Designing an antibody against the protease Prp

The target is the ribosomal processing cysteine protease Prp from Eubacteriales: MIRARFYGSSKAWEGFTLEGHAGFEDSGRDVVCAAVSALAQAALGGILDVVEARADYQLCDNGALSIRLSDETDERKREDVHLLCEVLRQSLEGIEHDFGQYLKVSTD

The starting Fv, with heavy chain (HC) and light chain (LC) each numbered sequentially, is: VH: QVQLQQSGPGLVKPSQTLSLTCGISGDSVDAKYVWWNWLRQSPSRGLEWLGRTNVGNGPVNDYAVSMKSRITINPDTSRNQFSLQLNSVTPEDTAVYYCAREDQDPLFGDGDDKMVWGRGTLVTVSS VL: QSVLTQPPSASGTPGQRVTISCSGSSSKIEDYSINWYQQVPGKPPKLLIYYNNKRPSGVSDRFSGSKSGTSASLAISGLQSEDEADYYCEAFDIHEFISVFGGGTKLTVL

Predicted starting complex, target first:
């Protein structure tokens, strides 16, 4: 099972973690893993390259990762990071609705 | 080809500050998606990760839990180097200290230069 | 504070397959990115495996890594005398952004 977890609050997300392993022996799991990984990498690239926010991050296998703001004081950058995280969170909840056996989304 | 050149005193007295410097050639300390690490190794404790810094996507520092109260890692873009300061040393801090470059590009890393290590510096803490 | 346990030693004869384990005090090692290092005496460590199972360029395919929910493993197939070295696992905590090493395993080639 893939676990997606968001740091902060529903009004001010500061990052997220994508962890766990779904296994790639099942074509349904492969599609979900690919979709989740693509969305998470897009959000990470948005935070680091587009917003250019100060963030700590770590890569894992298969596009699993963790990223969280680190002493970012620029309010516009924080709002942009929140927007990127909220888009990701809603996208992953849509996947979880149909594929909850492969993906769990939590906020704490 | 990235190379790391370590420098600093090999002998430090107890209670003083250990200071080491890692010079970088073939790359910039403010390169994006690069973590600059300090580690150490002793016969009694084995390999220990001390901390890391990312300047290009930051600045951001991460420190080992056991070291947080005593450690500082400082990048210097003008000299293209990064330093380690470890305060209040004891003989248990005697070790070979390593700096290392870690590439964590999410999309474009290849793994050929994933980790590049310095040669190590023996630091003895003794009166 | 090591949270990673490795056997202190391992051995094999040339041509054999040897496995070195790495287990955490946490039952959810799936939360960790696992690396493996080889260290020949007198030299700095060399990265063998990163992101649980990937090999850097120039590392023989005789080395492979795997991870399951409770442990990670380094496998060395076709054991050779030059594989005699110390081997370390490293885990990165993706929640706290900190790294921890195992105690190391001394591999002897008989």
């Amino acid at each position: 099972m893939i676990r997606a977890r968001f740091y902060g609050s529903s009004k001010a997300w500061e990052g997220f973690t994508l962890e766990g392993h779904a296994g790639f022996e099942d074509s349904g799991r492969d599609v979900v893993c690919a979709a989740v990984s693509a969305l998470a990498q897009a959000a990470l690239g948005g935070i680091l390259d587009v917003v250019e926010a100060r963030a700590d991050y770590q890569l894992c296998d298969n596009g699993a990762l963790s990223i969280r703001l680190s002493d970012e004081t620029d309010e516009r950058k924080r709002e942009d990071v929140h927007l990127l995280c909220e888009v990701l969170r809603q996208s992953l909840e849509g996947i979880e609705h149909d594929f909850g056996q492969y993906l769990k989304v939590s906020t704490d | 080809q990235v190379q790391l050149q370590q420098s600093g005193p090999g002998l430090v007295k107890p209670s003083q500050t250990l200071s080491l410097t890692c010079g970088i050639s073939g790359d910039s300390v403010d390169a994006k998606y690069v973590w600059w690490n300090w580690l150490r190794q002793s016969p009694s404790r084995g390999l220990e990760w001390l901390g890391r810094t990312n300047v290009g996507n930051g600045p951001v520092n991460d420190y080992a839990v056991s070291m947080k109260s005593r450690i500082t890692i400082n990048p210097d873009t003008s000299r293209n180097q990064f330093s380690l300061q470890l305060n209040s040393v004891t003989p248990e801090d005697t070790a070979v200290y390593y700096c290392a470059r870690e590439d964590q590009d999410p999309l474009f890393g290849d793994g050929d230069d994933k980790m590049v290590w310095g040669r190590g510096t023996l630091v003895t803490v003794s009166s | 504070q090591s949270v990673l346990t490795q056997p202190p030693s391992a051995s094999g004869t040339p041509g054999q397959r040897v496995t070195i384990s790495c287990s955490g005090s946490s039952s959810k090692i799936e939360d960790y990115s696992i690396n493996w290092y080889q260290q020949v005496p007198g030299k700095p460590p060399k990265l063998l495996i990163y992101y649980n199972n990937k090999r850097p360029s120039g590392v023989s395919d005789r080395f492979s890594g795997s991870k399951s929910g409770t442990s990670a493993s380094l496998a060395i197939s076709g054991l050779q005398s030059e594989d005699e070295a110390d081997y370390y696992c490293e885990a990165f905590d993706i929640h706290e952004f900190i790294s921890v090493f195992g105690g190391g395993t001394k591999l002897t080639v008989l």

All structures and mutation effects here are computed predictions, not measurements.

Q: HC R52 in CDR-H2 forms a salt bridge with target D56 and hydrogen-bonds to Q58 and the Y57 backbone. LC D31 in CDR-L1 pairs with target R3, near E19. True or false: HC R52K/LC D31K would boost predicted affinity.

A: False; predicted affinity drops sharply. HC K52 only grazes target Q58, and LC K31 only grazes E19. Lysine keeps arginine's charge but lacks its branched hydrogen-bonding head, which may matter, though either mutation could be responsible.

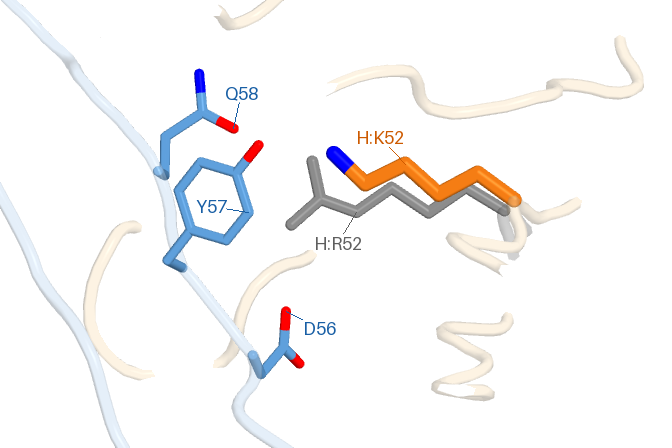
HC R52K beside target D56, Y57 and Q58, with the old side chain gray, the new one orange and target residues blue. Here and below, any dashes link polar atoms that lie close in one sampled model; only those that persist from model to model count as bonds in the text.

Q: LC H95 in CDR-L3 hydrogen-bonds to target Y7 and E19, rests on T17 and bonds through its backbone to R68. What does LC H95F/HC R52K do to predicted affinity?

A: It reduces it greatly. LC F95 lies against target T17 and E19, but its nonpolar ring cannot replace histidine's hydrogen bonds. HC K52 bonds only to Q58. Both losses may contribute.

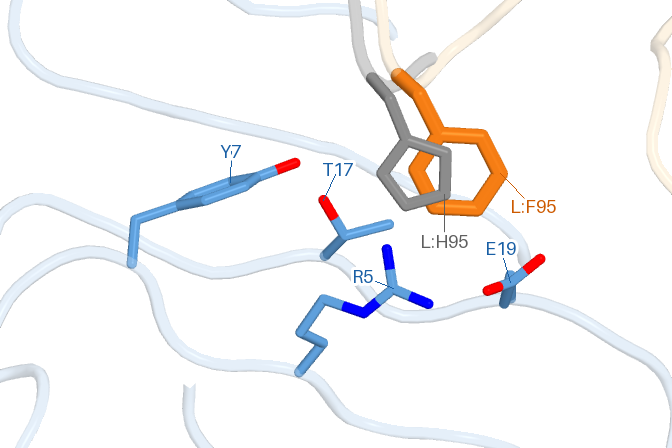
LC H95F with target R5, Y7, T17 and E19.

Q: LC F92 in CDR-L3 leans against target Q58. Where does LC F92G stand relative to the incumbent, still the starting design?

A: About level in predicted binding. Glycine gives up the contact and HC R52 loses its bond to the target Y57 backbone, while LC S33 reaches C60. The ring seems dispensable.

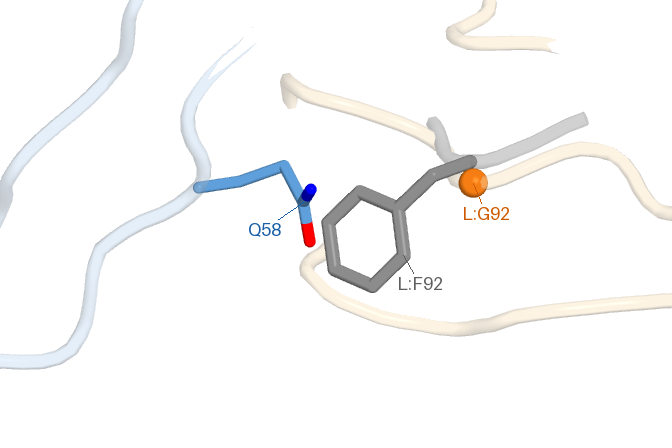
LC F92G with target Q58.

Q: HC Y33 in CDR-H1 touches target L48, D49 and Y57, hydrogen-bonding to D49. LC F97 in CDR-L3 covers target D56, Y57, Q58, S66, I67 and R68. True or false: HC Y33K/LC F97L would improve predicted binding.

A: False; predicted binding weakens. HC K33 forms a salt bridge with target D49, but LC L97 reaches only D56 and Y57. The new charge pair probably cannot repay the packing of two rings.

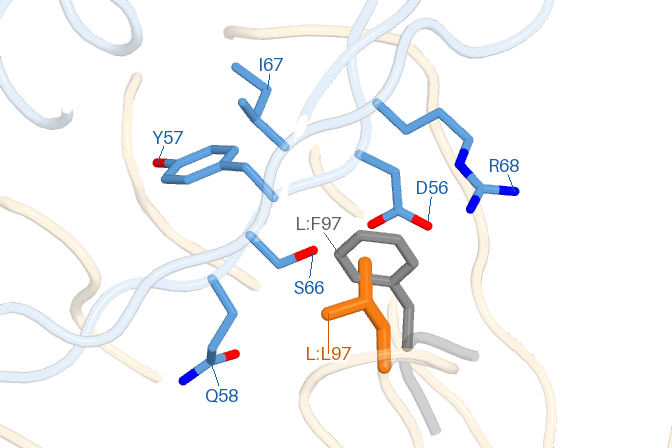
LC F97L with target D56–Q58 and S66–R68.

Q: HC V60 in CDR-H2 sits against target A55, D56 and S70, while LC S33 in CDR-L1 brushes L59 and C60. What does HC V60L/LC S33Y do to predicted affinity?

A: It lowers it. HC L60 keeps valine's partners, and LC Y33 settles against target C60 and A64. These contacts do not explain the decline.

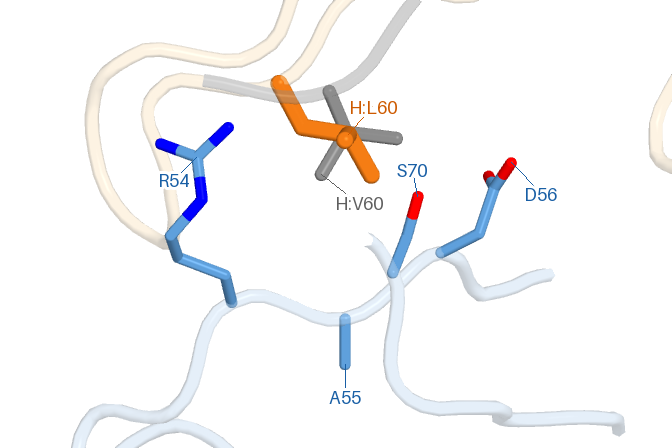
HC V60L with target R54, A55, D56 and S70.

Q: LC E30 in CDR-L1 has no lasting target contact. Where does LC E30S/HC V60T stand against the incumbent?

A: Roughly level in predicted binding. HC T60, similar in shape to valine, stays against target A55 and D56 and hydrogen-bonds to S70. LC S30 remains unengaged. HC R52 loses its salt bridge, perhaps offset by new hydrogen bonds from HC N57 to target D49 and HC E102 to Q58.

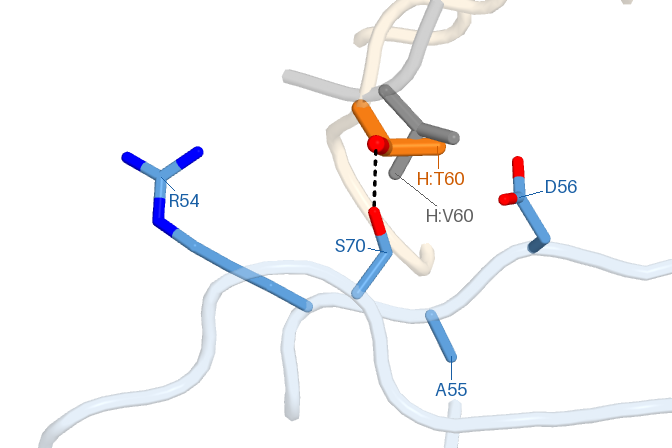
HC V60T with target R54, A55, D56 and S70.

Q: True or false: LC D31G/F97S, replacing the partner of target R3 and the ring over target D56–Q58, would raise predicted affinity.

A: False; predicted affinity falls. LC G31 loses the salt bridge, and LC S97 offers just a hydrogen bond to target D56. Serine is probably too small to cover these strands, although the two effects are not separated.

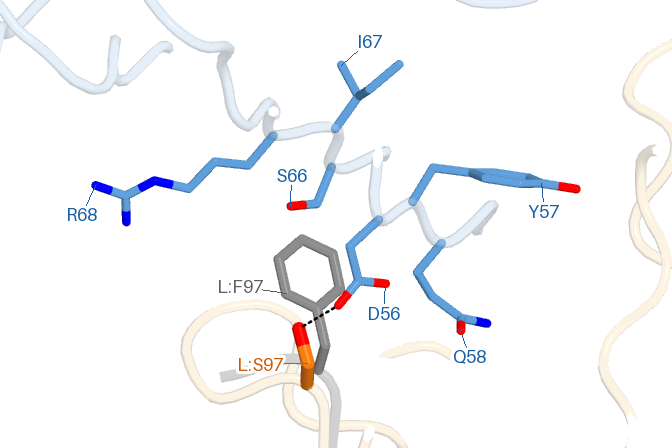
LC F97S with target D56–Q58 and S66–R68.

Q: LC E96 in CDR-L3 only skims target R68, and LC D31 pairs with R3. What does LC D31V/E96D do to predicted affinity?

A: It leaves it about unchanged. LC V31 loses the salt bridge and LC D96 makes no lasting contact. That bridge appears expendable, perhaps because removing the aspartate also relieves repulsion from target E19.

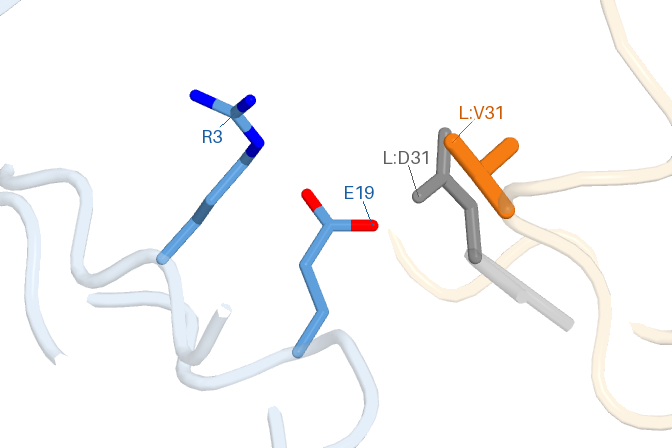
LC D31V with target R3 and E19.

Q: LC Y51 in CDR-L2 lies along target L59, C60 and D61. Where does LC Y51L stand?

A: Behind the incumbent in predicted binding. Leucine keeps target C60 and D61 but misses L59, suggesting that this stretch of strand needs tyrosine's reach.

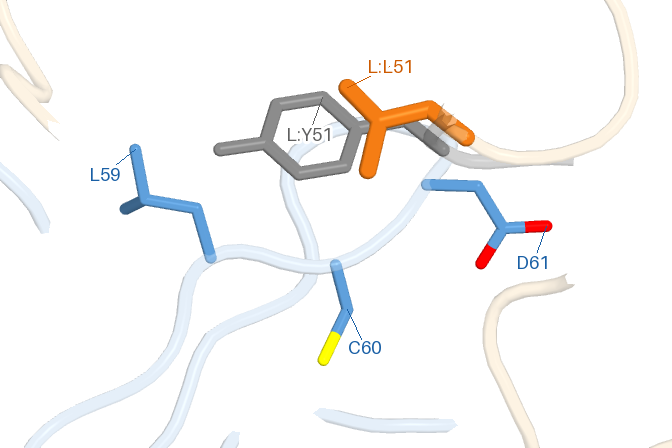
LC Y51L with target L59, C60 and D61.

Q: True or false: LC F97K, changing only the ring that spans target D56–Q58 and S66–R68, would strengthen predicted binding.

A: False; predicted binding is far weaker. Lysine makes one hydrogen bond, to target S66, and no salt bridge with D56. Neighboring LC H95 loses its hold on T17 and R68. The ring likely both covers the strands and steadies its loop.

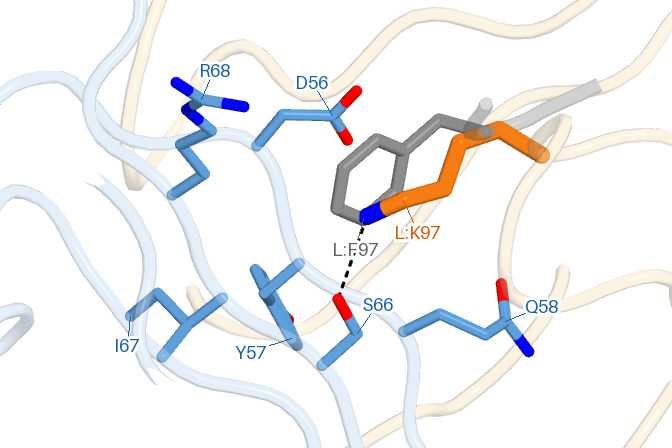
LC F97K with target D56–Q58 and S66–R68.

Q: HC L107 in CDR-H3 makes no persistent contact with the target. What does HC L107F do to predicted affinity?

A: It raises it, and this variant becomes the incumbent. Phenylalanine reaches target G45, where the absence of a side chain plausibly leaves room for a flat ring against the helix. LC S33, N52 and I94 also gain packing against target C60, D61 and Q58, respectively.

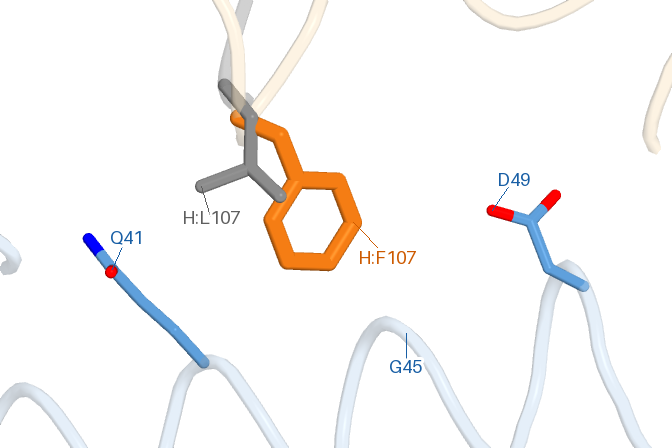
HC L107F with target Q41, G45 and D49.

Q: LC F97 now covers target D56, Y57, Q58, S66 and R68. Where does LC F97L alone stand against the new incumbent?

A: Far behind in predicted binding. Leucine touches only target D56, and HC Q104 loses its bond to Q58. Hydrophobicity alone seems insufficient without the ring's breadth.

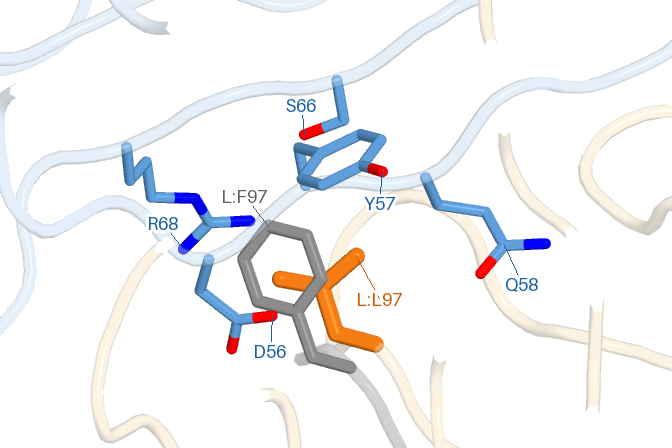
LC F97L with target D56–Q58, S66 and R68.

Q: In CDR-H2, HC N57 touches target L48 and HC G58 grazes R54. True or false: HC N57K/G58N would boost predicted affinity.

A: False; predicted affinity stays about level. HC K57 pairs with target E52 and HC N58 rests on R54. However, HC K32 loses its own salt bridge to E52, and HC Y33 shifts from L48 and D49 toward Y57 and L59. Gains and losses apparently cancel.

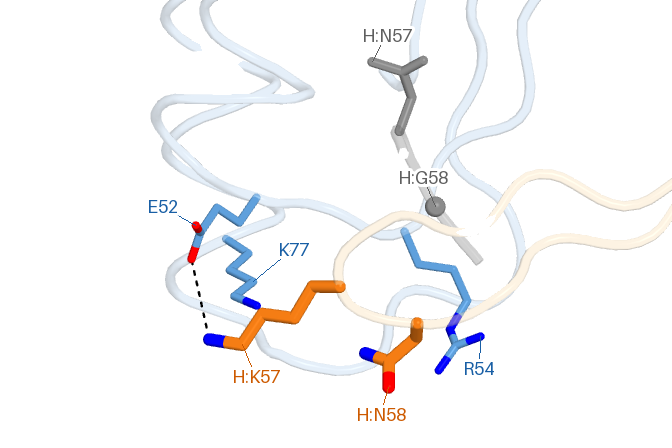
HC N57K/G58N with target E52, R54 and K77, the old binder laid onto the new pose.

Q: HC Q104 in CDR-H3 lies against target Y57 and hydrogen-bonds to Y57, Q58 and the L59 backbone. What does HC Q104I do to predicted affinity?

A: It cuts it sharply. Isoleucine touches all three residues but bonds to none, and HC P106 and F107 lose contact with target L44 and G45. Glutamine's hydrogen bonds probably anchor the loop.

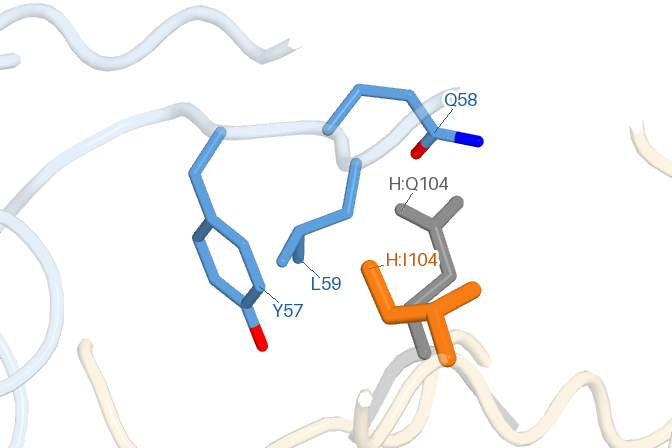
HC Q104I with target Y57, Q58 and L59.

Q: HC R52 still bonds to target D56, Y57 and Q58. Where does HC R52N stand?

A: Far behind the incumbent in predicted binding. Asparagine holds no target contact, and HC Q104 loses its bond to Q58. Arginine's length and ability to make several bonds at once likely matter.

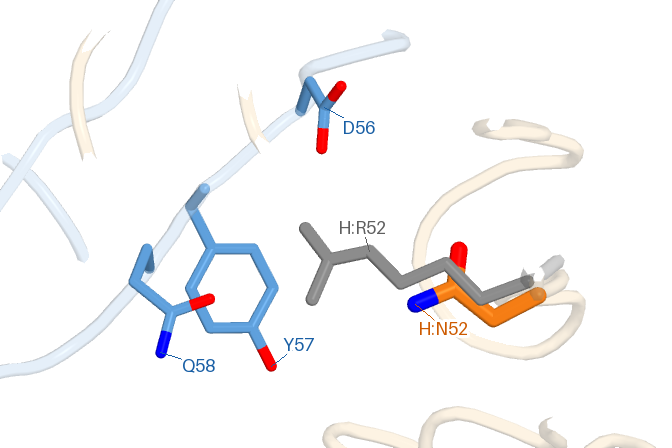
HC R52N with target D56, Y57 and Q58.

Q: HC W35 in CDR-H1 rests on target Y57, and LC F92 on Q58. True or false: HC W35F/LC F92Q would increase predicted affinity.

A: True; predicted affinity rises, and both mutations join HC L107F in the incumbent. HC F35 keeps target Y57, while LC Q92 both touches and hydrogen-bonds to Q58. LC S33 gains a bond to the L59 backbone, though HC R52 loses its bond to Y57. An amide may suit polar Q58 better than a ring does, but neither mutation can be credited alone.

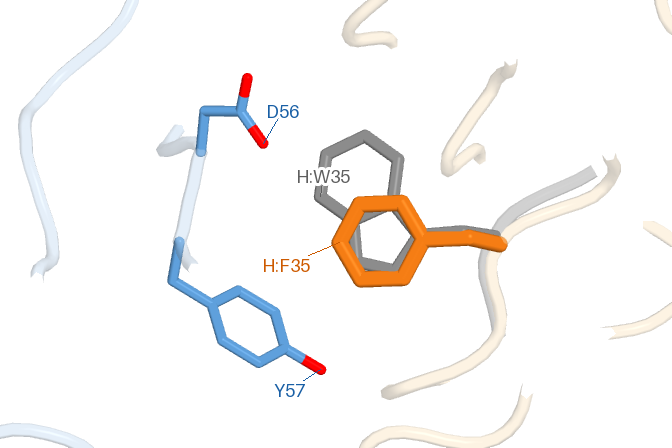
HC W35F with target D56 and Y57.

Q: HC M115 in CDR-H3 stays clear of the target, while LC H95 bonds to target Y7, E19 and R68. What does HC M115V/LC H95Y do to predicted affinity?

A: It makes little difference, so the incumbent stays. HC V115 also stays clear. LC Y95 loses target Y7 but keeps the bonds to E19 and R68 and touches R5 and T17, suggesting that another polar ring can serve here.

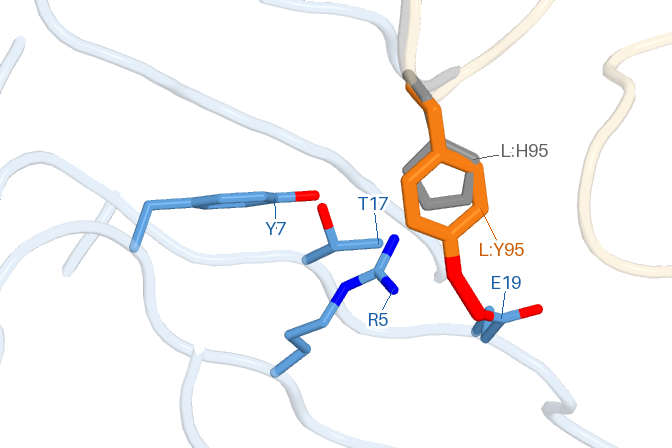
LC H95Y with target R5, Y7, T17 and E19.

The best design overall carries HC W35F/L107F and LC F92Q, and is predicted to bind better than the start, with a confidently modelled interface: VH: QVQLQQSGPGLVKPSQTLSLTCGISGDSVDAKYVFWNWLRQSPSRGLEWLGRTNVGNGPVNDYAVSMKSRITINPDTSRNQFSLQLNSVTPEDTAVYYCAREDQDPFFGDGDDKMVWGRGTLVTVSS VL: QSVLTQPPSASGTPGQRVTISCSGSSSKIEDYSINWYQQVPGKPPKLLIYYNNKRPSGVSDRFSGSKSGTSASLAISGLQSEDEADYYCEAQDIHEFISVFGGGTKLTVL

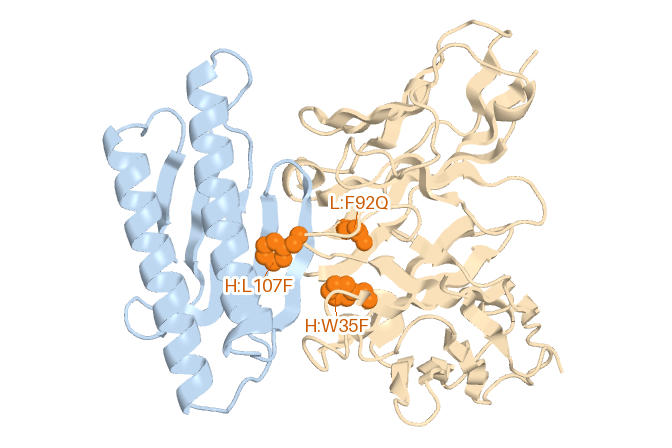
The final complex, with the target pale blue, the binder pale orange and side chains that differ from the start as orange spheres.

The predictions favor a binder that grips the target strand from D56 to D61 with both hydrogen bonds and rings. Arginine at HC 52 and glutamine at HC 104 supply the central bonds. Phenylalanine at LC 97 spans that strand and S66–R68, and tyrosine at LC 51 covers L59–D61. Phenylalanine at HC 107 extends the interface to target Q41 and G45 on the helix.

With less certainty, since these were changed only in pairs, they favor phenylalanine at HC 35 together with glutamine at LC 92, tyrosine at HC 33 and a polar ring at LC 95. LC 30, 31 and 96 and HC 57, 58 and 115 appear more forgiving.

They disfavor shortening HC R52, making HC Q104 nonpolar, or replacing the rings of LC F97 and Y51 with nonaromatic side chains. None of the variants that introduces a new salt bridge comes out ahead in predicted binding.